# Problems in Binder Design: A Small Helical Protein Against a Treponema Hpt Domain

The target is an Hpt domain-containing protein from Treponema. Hpt domains relay phosphate groups in bacterial signalling.

Target sequence: MNDLNNQNVPKIQKAYEKCGCNYADALERFGSETLVEKIALKFLDDDSFSVLEEKMKGDDIYEKFRAAHGFKGVCANLGFSSLFELASELTEKFRAGQTEGTSEIFKELKNRKESLTGALREAAD

The binder is a 63-residue minibinder.

Starting design: MSPEIRRAVRRALYLYKFLRSVREDPELVRLINEELAEFLAARGRTLEEVFAEMPEEAREILQ

This is the structural model for those sequences.
């Protein structure tokens, strides 16, 4: 059912699965494939990742926590599981007042976010 | 309120918050409302009823 080579699979579902994200969860919570597509594409307009990226440049752990938690929430709501995983790790480290290793987690999160947004743009075309 | 209904309403509330943060889209909000209303109607409930049952929780989510 989740065969990415099947031409009958919605383009937005292919984007989710290619990037390790949970399309079935998104479909269940939104109620229709049309809603999943429209809502997932709104992620391209979301600035919560840019906020997190900007806070990562500074030294305010509480602001980093808030930003990571905000982005984690967006990922959870949209079924972006592979991003949620890393955003959750950042959130918990910052909640505990820790920054060791967070630059590497953020670097991987950014890579995954860029891959996902690329896949979403392709699905929209 | 059943746990199933509470989950559906909470998910809709988080989606409304998300859409407000990226630029409000009245058509998409309307579609979310229609899907939730259909889900609730199948279970004998209305949007007005369920939102009235969770005003504090809705307030916390939408803040």
């Amino acid at each position: 059912m989740n065969d990415l080579n099947n031409q009958n699979v919605p383009k937005i579902q292919k984007a989710y699965e290619k990037c390790g994200c949970n399309y079935a969860d998104a479909l269940e919570r939104f109620g229709s494939e049309t809603l999943v597509e429209k809502i997932a594409l709104k992620f391209l307009d979301d600035d919560s990742f840019s906020v997190l990226e900007e806070k990562m440049k500074g030294d305010d752990i509480y602001e980093k926590f808030r930003a990571a938690h905000g982005f984690k929430g967006v990922c959870a709501n949209l079924g972006f599981s592979s991003l949620f995983e890393l955003a959750s790790e950042l959130t918990e480290k910052f909640r505990a007042g820790q920054t060791e290793g967070t630059s590497e987690i953020f670097k991987e999160l950014k890579n995954r976010k860029e891959s996902l947004t690329g896949a979403l743009r392709e699905a929209a075309d | 309120m059943s746990p199933e209904i509470r989950r559906a309403v909470r998910r809709a509330l988080y989606l409304y918050k998300f859409l407000r943060s990226v630029r409000e889209d009245p058509e998409l909000v309307r579609l979310i409302n229609e899907e939730l209303a259909e889900f609730l109607a199948a279970r004998g409930r209305t949007l007005e009823e369920v939102f009235a049952e969770m005003p504090e929780e809705a307030r916390e989510i939408l803040q």

Nobody has measured binding here: both the structures and the effects described are what a structure prediction model puts out.

The starting design lays three helices against the target's helical face. From helix 1, Leu15 rests on target Phe30 and Ile39, Tyr14 on Asn77, and Phe18 on Lys42, Asp46, Val74 and Leu78. Arg11 lies against target Arg29, a like charge. In the loop that follows, Leu19 touches Lys42, and in helix 2 Val22 meets Asp45 and Asp46. Binder Asp25, in the next loop, forms a salt bridge with Lys42. Helix 3 adds Leu28, Leu31, Ile32 and Glu35, which lie along target Leu35, Lys38, Ile39 and Lys42. This design is the first reference.

## 1. Arginine 11 to tyrosine, leucine 28 to tyrosine

Problem: Helix 1 and helix 3 each receive a tyrosine. Does the target accept two more aromatic rings?

Solution: The double mutant is computed to be unfavorable, so the reference stays. Arg11 lies along target Arg29, and Leu28 covers Lys38, Ile39 and Lys42. The mutant has no reliably modelled position, so its new contacts are unknown. One possible reason is that tyrosine is too bulky for the space Leu28 fills.

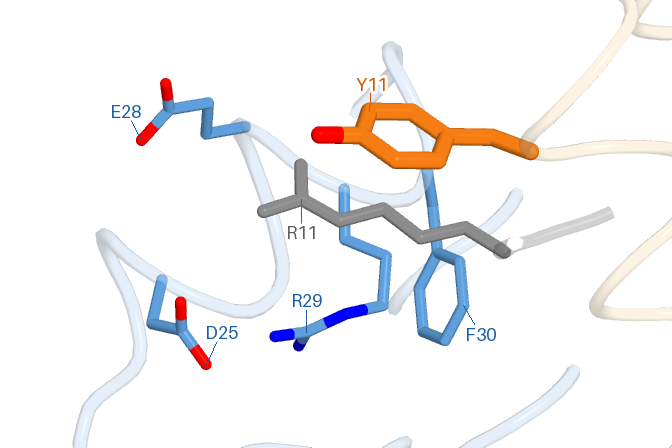
Arginine 11 to tyrosine in close-up, old side chain gray and new one orange, with target Asp25, Glu28, Arg29 and Phe30 in blue. Throughout, dashed lines are the polar contacts of just the one model drawn; some don't hold up in repeat predictions, and the text doesn't count them.

## 2. Leucine 15 to phenylalanine, leucine 31 to glutamine

Problem: One replacement enlarges a greasy side chain in helix 1; the other makes a greasy position in helix 3 polar. What is the combined effect?

Solution: The predicted effect is negative, and the reference is kept. Leu15 sits on target Phe30 and Ile39, while Leu31 sits on Leu35 and Lys38. No trustworthy placement exists for either new side chain. Phenylalanine may simply be too large for leucine 15's place.

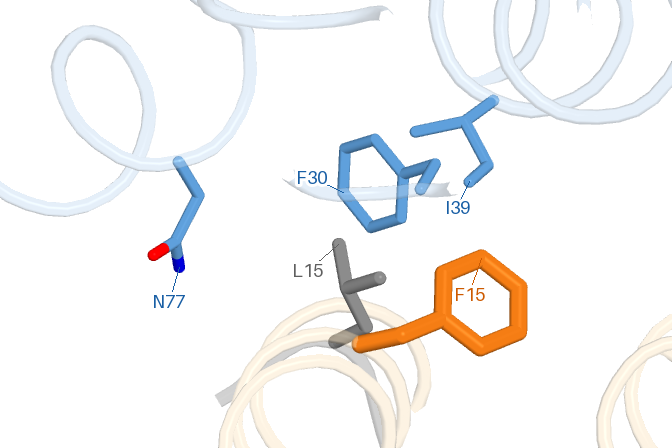
Leucine 15 to phenylalanine, with target Phe30, Ile39 and Asn77.

## 3. Tyrosine 14 to glutamate, leucine 31 to asparagine, glutamate 35 to glutamine

Problem: Three replacements, one in helix 1 and two in helix 3, reshuffle polarity and charge. Do they help together?

Solution: Predicted affinity is lower, and the reference does not change. Before replacement, Tyr14 touches target Asn77, Leu31 touches Leu35 and Lys38, and Glu35 touches Leu35. The mutant's pose is too uncertain to read, so the contacts do not show which replacement matters.

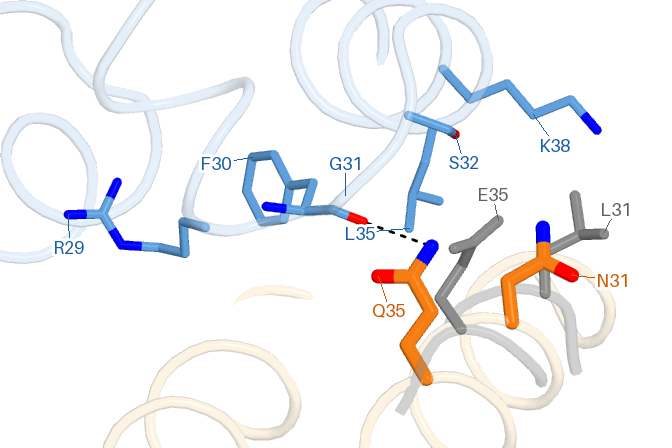
Glutamate 35 to glutamine and leucine 31 to asparagine, with target Arg29, Phe30, Gly31, Ser32, Leu35 and Lys38.

## 4. Leucine 15 to valine, valine 22 to aspartate

Problem: Helix 1 loses a little bulk, and helix 2 gains a negative charge. Can the interface absorb both?

Solution: Computed binding goes down, leaving the reference as it was. Leu15 covers target Phe30 and Ile39; Val22 lies against Asp45 and Asp46. The mutant's own contacts cannot be read with confidence. A likely factor is repulsion, since Asp22 would bring a negative charge to two target aspartates.

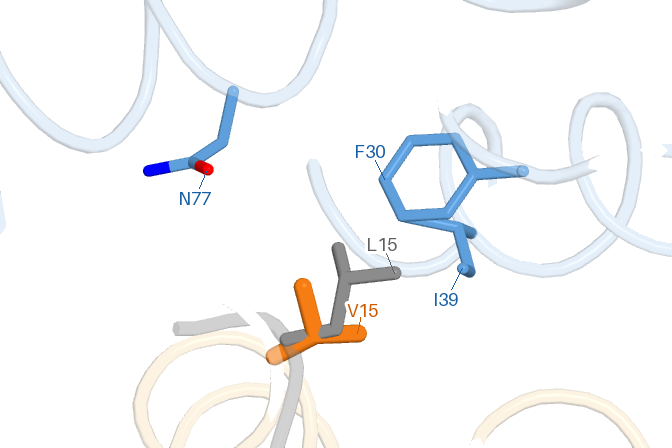
Leucine 15 to valine, with target Phe30, Ile39 and Asn77.

## 5. Leucine 15 to phenylalanine, glutamate 35 to aspartate

Problem: Phenylalanine is placed at position 15 again, now beside a shortened acid in helix 3. Does the new partner change the picture?

Solution: This mutant is computed to be unfavorable, and the reference stands. Leu15 holds target Phe30 and Ile39, and Glu35 leans on Leu35. Where the new side chains settle is not predicted clearly. Excess bulk at position 15 remains a plausible reason, though aspartate's shorter reach could contribute.

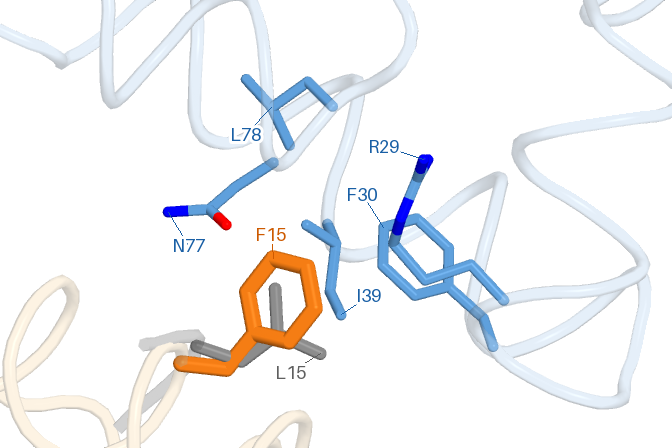
Leucine 15 to phenylalanine, with target Arg29, Phe30, Ile39, Asn77 and Leu78.

## 6. Leucine 28 to tyrosine, leucine 31 to glycine

Problem: Two leucines in helix 3 are replaced, one by a ring and one by no side chain at all. How does the helix fare?

Solution: The predicted effect is negative; the reference carries on unchanged. Leu28 spans target Lys38, Ile39 and Lys42, and Leu31 reaches Leu35 and Lys38. The mutant yields no dependable contacts. Glycine has no side chain to replace Leu31's contacts, which may be part of the cost.

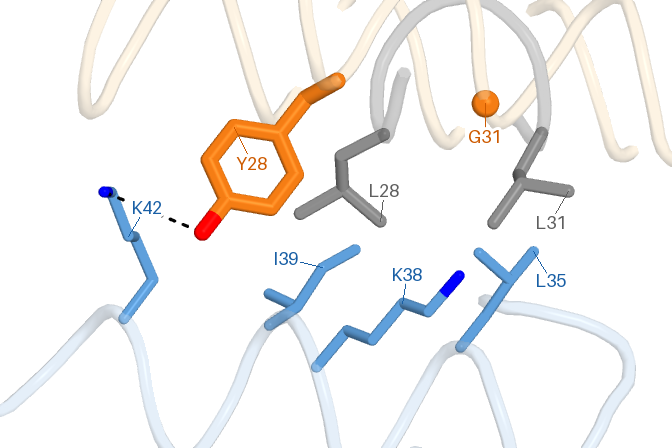
Leucine 28 to tyrosine and leucine 31 to glycine, with target Leu35, Lys38, Ile39 and Lys42.

## 7. Isoleucine 32 to lysine, glutamate 35 to arginine

Problem: Helix 3 swaps a greasy residue and an acid for two positive charges. Is that a good trade?

Solution: Predicted affinity is lower, and the reference remains. Ile32 rests on target Ile39, and Glu35 on Leu35. The model does not settle on a position for the mutant. Lysine would set a charge against greasy Ile39, a probable mismatch.

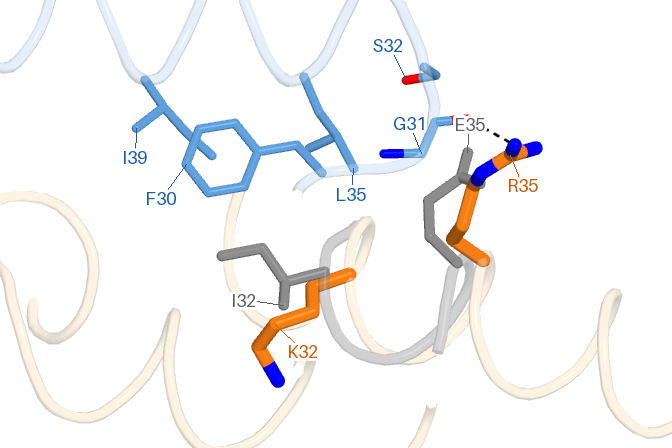
Glutamate 35 to arginine and isoleucine 32 to lysine, with target Phe30, Gly31, Ser32, Leu35 and Ile39.

## 8. Leucine 19 to phenylalanine, serine 21 to proline

Problem: The replacements fall in the loop after helix 1 and at the start of helix 2. What do a ring and a proline do here?

Solution: Computed binding goes up, and this mutant becomes the reference. Leu19 touches only Lys42; Phe19 reaches Lys42, Asp46, Val74 and Leu78. Ser21 has only a marginal contact with Asp46, whereas Pro21 lies against Lys42, Asp45 and Asp46. The whole pose shifts: the Arg20 side chain gains a hydrogen bond to the backbone of target Asp45 and Val22 gains Lys42, while Phe18 gives up Lys42, Asp46 and Val74. The larger greasy surface of Phe19 probably helps, but the two replacements are not separated.

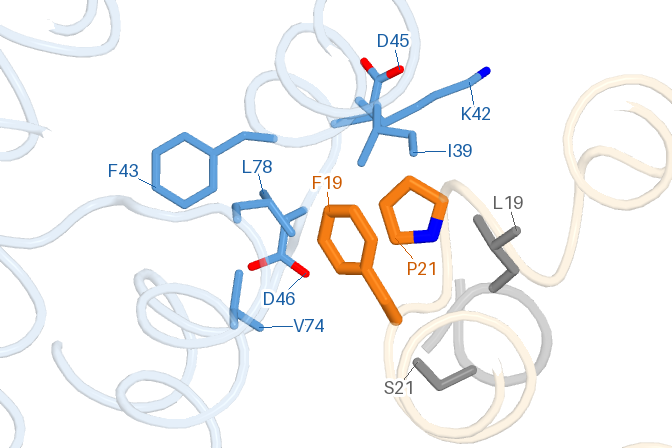
Leucine 19 to phenylalanine and serine 21 to proline, the old binder laid onto the new pose, with target Ile39, Lys42, Phe43, Asp45, Asp46, Val74 and Leu78.

## 9. Leucine 28 to alanine, glutamate 35 to leucine

Problem: In helix 3, one greasy side chain shrinks and an acid turns greasy. Does one make up for the other?

Solution: The pair is computed to be unfavorable, so the reference holds. Leu28 covers target Lys38, Ile39 and Lys42, and Glu35 touches Leu35. The mutant's contacts are not resolved. Alanine is probably too small to fill leucine 28's place.

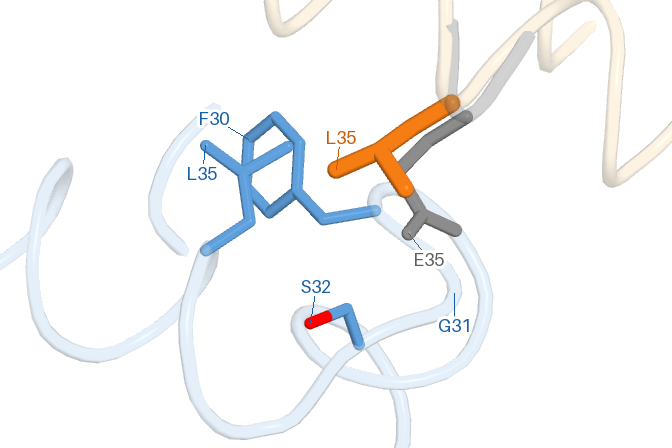
Glutamate 35 to leucine, with target Phe30, Gly31, Ser32 and Leu35.

## 10. Aspartate 25 to glycine, leucine 28 to phenylalanine, glutamate 35 to leucine

Problem: A loop acid disappears while two helix 3 positions become phenylalanine and leucine. Can greasy surface stand in for charge?

Solution: Predicted affinity is far lower, and the reference is retained. Binder Asp25 has a salt bridge with target Lys42, and Leu28 lies on Lys38, Ile39 and Lys42. Although no clear pose emerges for the mutant, glycine cannot form that salt bridge, a likely share of the loss.

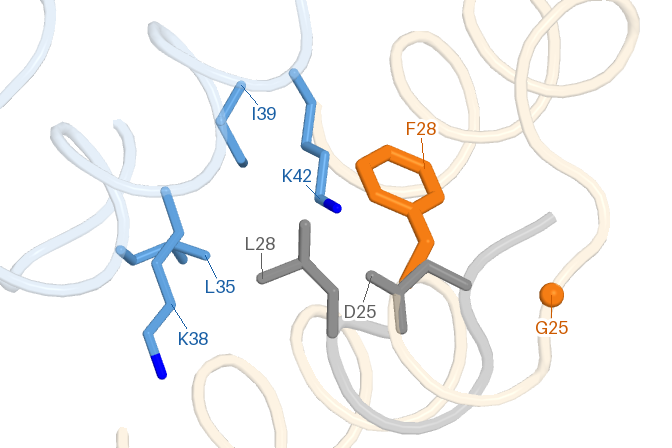
Leucine 28 to phenylalanine and aspartate 25 to glycine, with target Leu35, Lys38, Ile39 and Lys42.

## 11. Alanine 12 to lysine, tyrosine 14 to arginine

Problem: Helix 1 takes on two positive charges, one of them in place of a tyrosine. Is the ring worth more than the charges?

Solution: The predicted effect is strongly positive, and the mutant is the new reference. Ala12 has no steady contact, but the Lys12 side chain hydrogen-bonds to the backbone of target Arg29. Tyr14 gives up contacts with Gly73, Val74 and Asn77 and a hydrogen bond to the backbone of Val74; Arg14 only grazes Asn77. Elsewhere, Arg11 gains a salt bridge with Glu28, and Leu15 gains contact with Asn77 and a hydrogen bond to it from its own backbone. Arg20 loses its hydrogen bond to Asp45, and Ile32 its contact with Leu35. The gains along helix 1 may outweigh the lost ring, though neither replacement is tested alone.

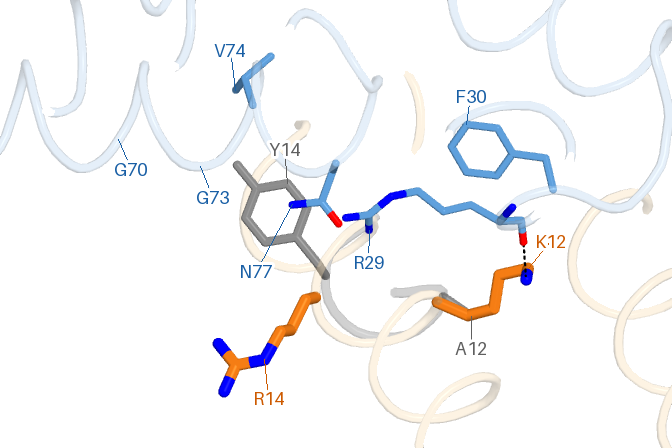
Tyrosine 14 to arginine and alanine 12 to lysine, with target Arg29, Phe30, Gly70, Gly73, Val74 and Asn77.

## 12. Phenylalanine 18 to glutamine, isoleucine 32 to arginine

Problem: Two greasy residues, in helices 1 and 3, become polar or charged. Can new polar contacts compensate?

Solution: Computed binding goes down sharply, and the reference stays. Phe18 makes only light contact with Gly73, Val74 and Asn77, and Gln18 does gain a hydrogen bond to Asn77. Ile32 leaves Ile39, while Arg32 just brushes Leu35. Glu27 picks up a salt bridge with Lys38, but Arg11 loses those with target Asp25 and Glu28. Losing two salt bridges and the Ile39 contact plausibly costs more than the gains return.

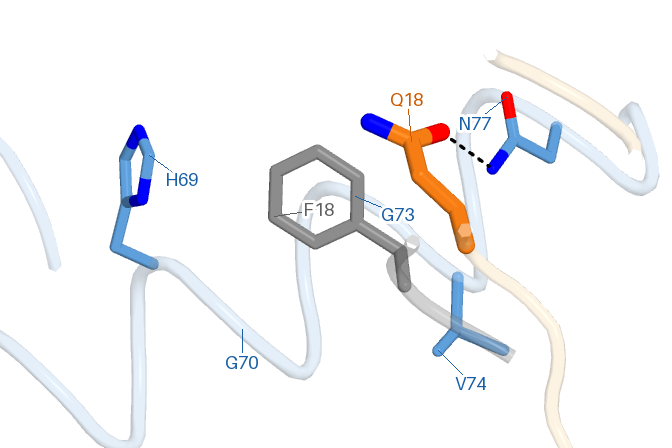
Phenylalanine 18 to glutamine, with target His69, Gly70, Gly73, Val74 and Asn77.

## 13. Glutamate 35 to arginine, glutamate 56 to aspartate

Problem: Helix 3 reverses a charge, and distant helix 5 shortens an acid. Does either matter?

Solution: Predicted affinity is essentially unchanged, and the reference is not replaced. Arg35 keeps Glu35's contacts with target Gly31 and Leu35 and adds a side-chain hydrogen bond to the backbone of Gly31. Position 56 lacks steady contact both before and after. Phe18 gains His69 and Gly70, while Leu15 loses Ile39, so gains and losses may roughly cancel.

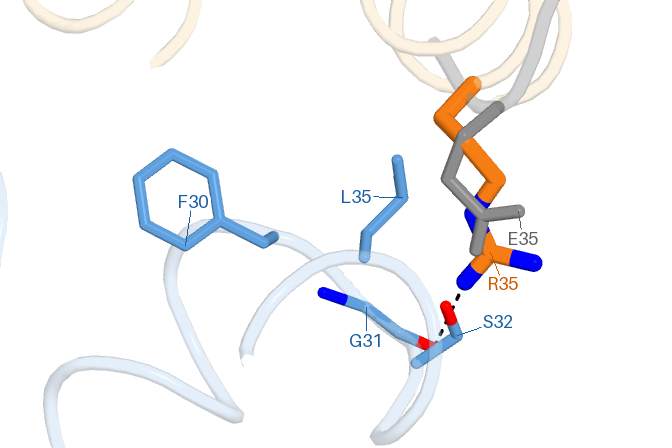
Glutamate 35 to arginine, with target Phe30, Gly31, Ser32 and Leu35.

## 14. Arginine 14 to asparagine, leucine 31 to glutamate, glutamate 35 to glutamine

Problem: One charge goes from helix 1, and in helix 3 a negative charge appears at one position and vanishes at another. What is the net result?

Solution: The triple mutant is computed to be favorable and becomes the reference. Asn14, like Arg14, only skims Asn77. Leu31 lies on Lys38; Glu31 forms a salt bridge with it. Gln35 keeps Gly31 and Leu35 and adds Phe30, while Phe18 gains His69 and Gly70. The opposite charges of Glu31 and Lys38 offer a likely reason, but the shares are not separated.

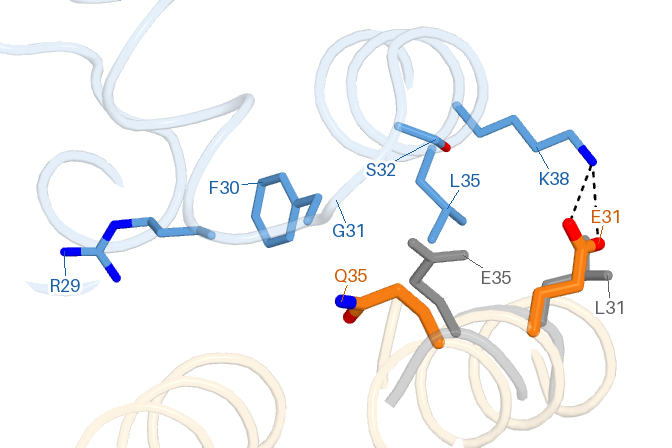
Glutamate 35 to glutamine and leucine 31 to glutamate, with target Arg29, Phe30, Gly31, Ser32, Leu35 and Lys38.

## 15. Arginine 11 to glutamine, proline 21 to leucine, valine 22 to isoleucine

Problem: A charge leaves helix 1, and two greasy residues in helix 2 change shape. How much does the interface notice?

Solution: The predicted effect is strongly negative, and the reference is unchanged. Arg11 has salt bridges with target Asp25 and Glu28; Gln11 keeps only the contact with Arg29. Leu21 holds Asp45 but drops Lys42 and Asp46, Ile22 keeps Ile39 and Lys42, and Phe19 loses Ile39. Uncharged glutamine cannot form salt bridges, which probably accounts for part of the drop.

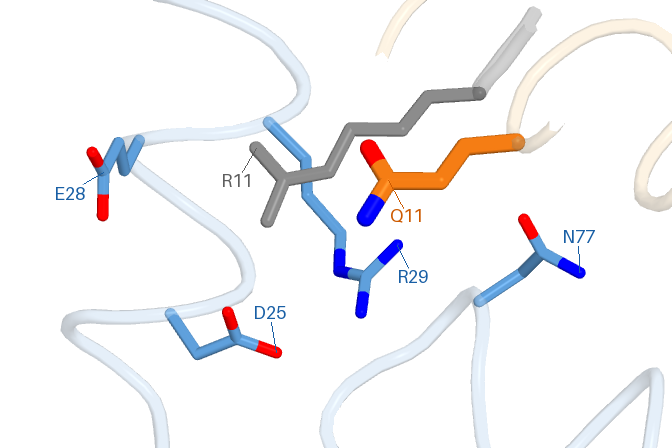
Arginine 11 to glutamine, with target Asp25, Glu28, Arg29 and Asn77.

## 16. Arginine 7 to isoleucine, leucine 15 to isoleucine

Problem: Helix 1 receives two isoleucines, one for a charge and one for a leucine of equal size. Is the second swap harmless?

Solution: The pair is computed to be unfavorable, and the reference stays in place. Arg7 has a faint contact with Glu28 that Ile7 lacks. Ile15 keeps Phe30, Asn77 and the backbone hydrogen bond, but loses Ile39. Arg11 also loses its salt bridge with target Asp25. The different branching of isoleucine may explain the lost Ile39 contact.

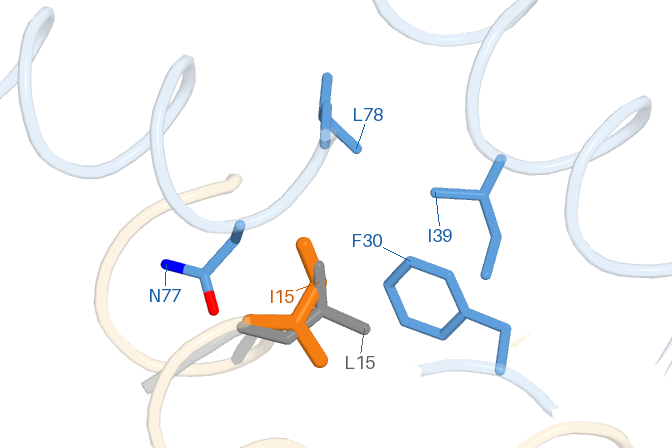
Leucine 15 to isoleucine, with target Phe30, Ile39, Asn77 and Leu78.

## The best design

The best design is the mutant from problem 14. It carries Lys12, Asn14, Phe19, Pro21, Glu31 and Gln35, and its predicted affinity is far higher than the starting design's.

Final design: MSPEIRRAVRRKLNLYKFFRPVREDPELVREINEQLAEFLAARGRTLEEVFAEMPEEAREILQ

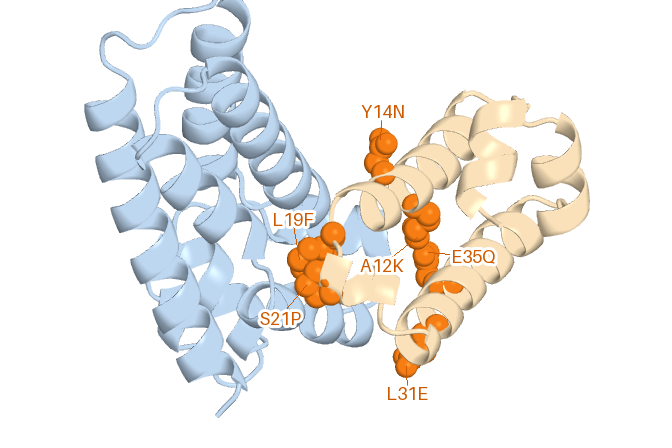
The whole final complex, target pale blue and binder pale orange, with the side chains that differ from the start as orange spheres.

## What this target wants from a binder

The predictions favor a greasy core edged with well-placed charge. Leu15 meets target Phe30, Ile39 and Asn77, and phenylalanine, valine and isoleucine all fare worse there, though always in company. Leu28 likewise fares worse as tyrosine, alanine or phenylalanine. Phe19 covers the patch from Ile39 to Leu78, next to Pro21. Ile32 is best left greasy, since both mutants with a basic residue there lose.

Around this core, the predictions favor a positive Arg11 facing target Asp25 and Glu28, a Lys12 reaching the backbone of Arg29, and negative residues at 25 and 31 facing Lys42 and Lys38. Position 14 does well with arginine or asparagine, while position 35 varies with its partners and gives no firm rule.

What to avoid, on these predictions, is an acid at position 22, near Asp45 and Asp46, and the loss of charge at 11 or 25. Nearly all of these replacements came in groups, so each lesson is a lead to test singly.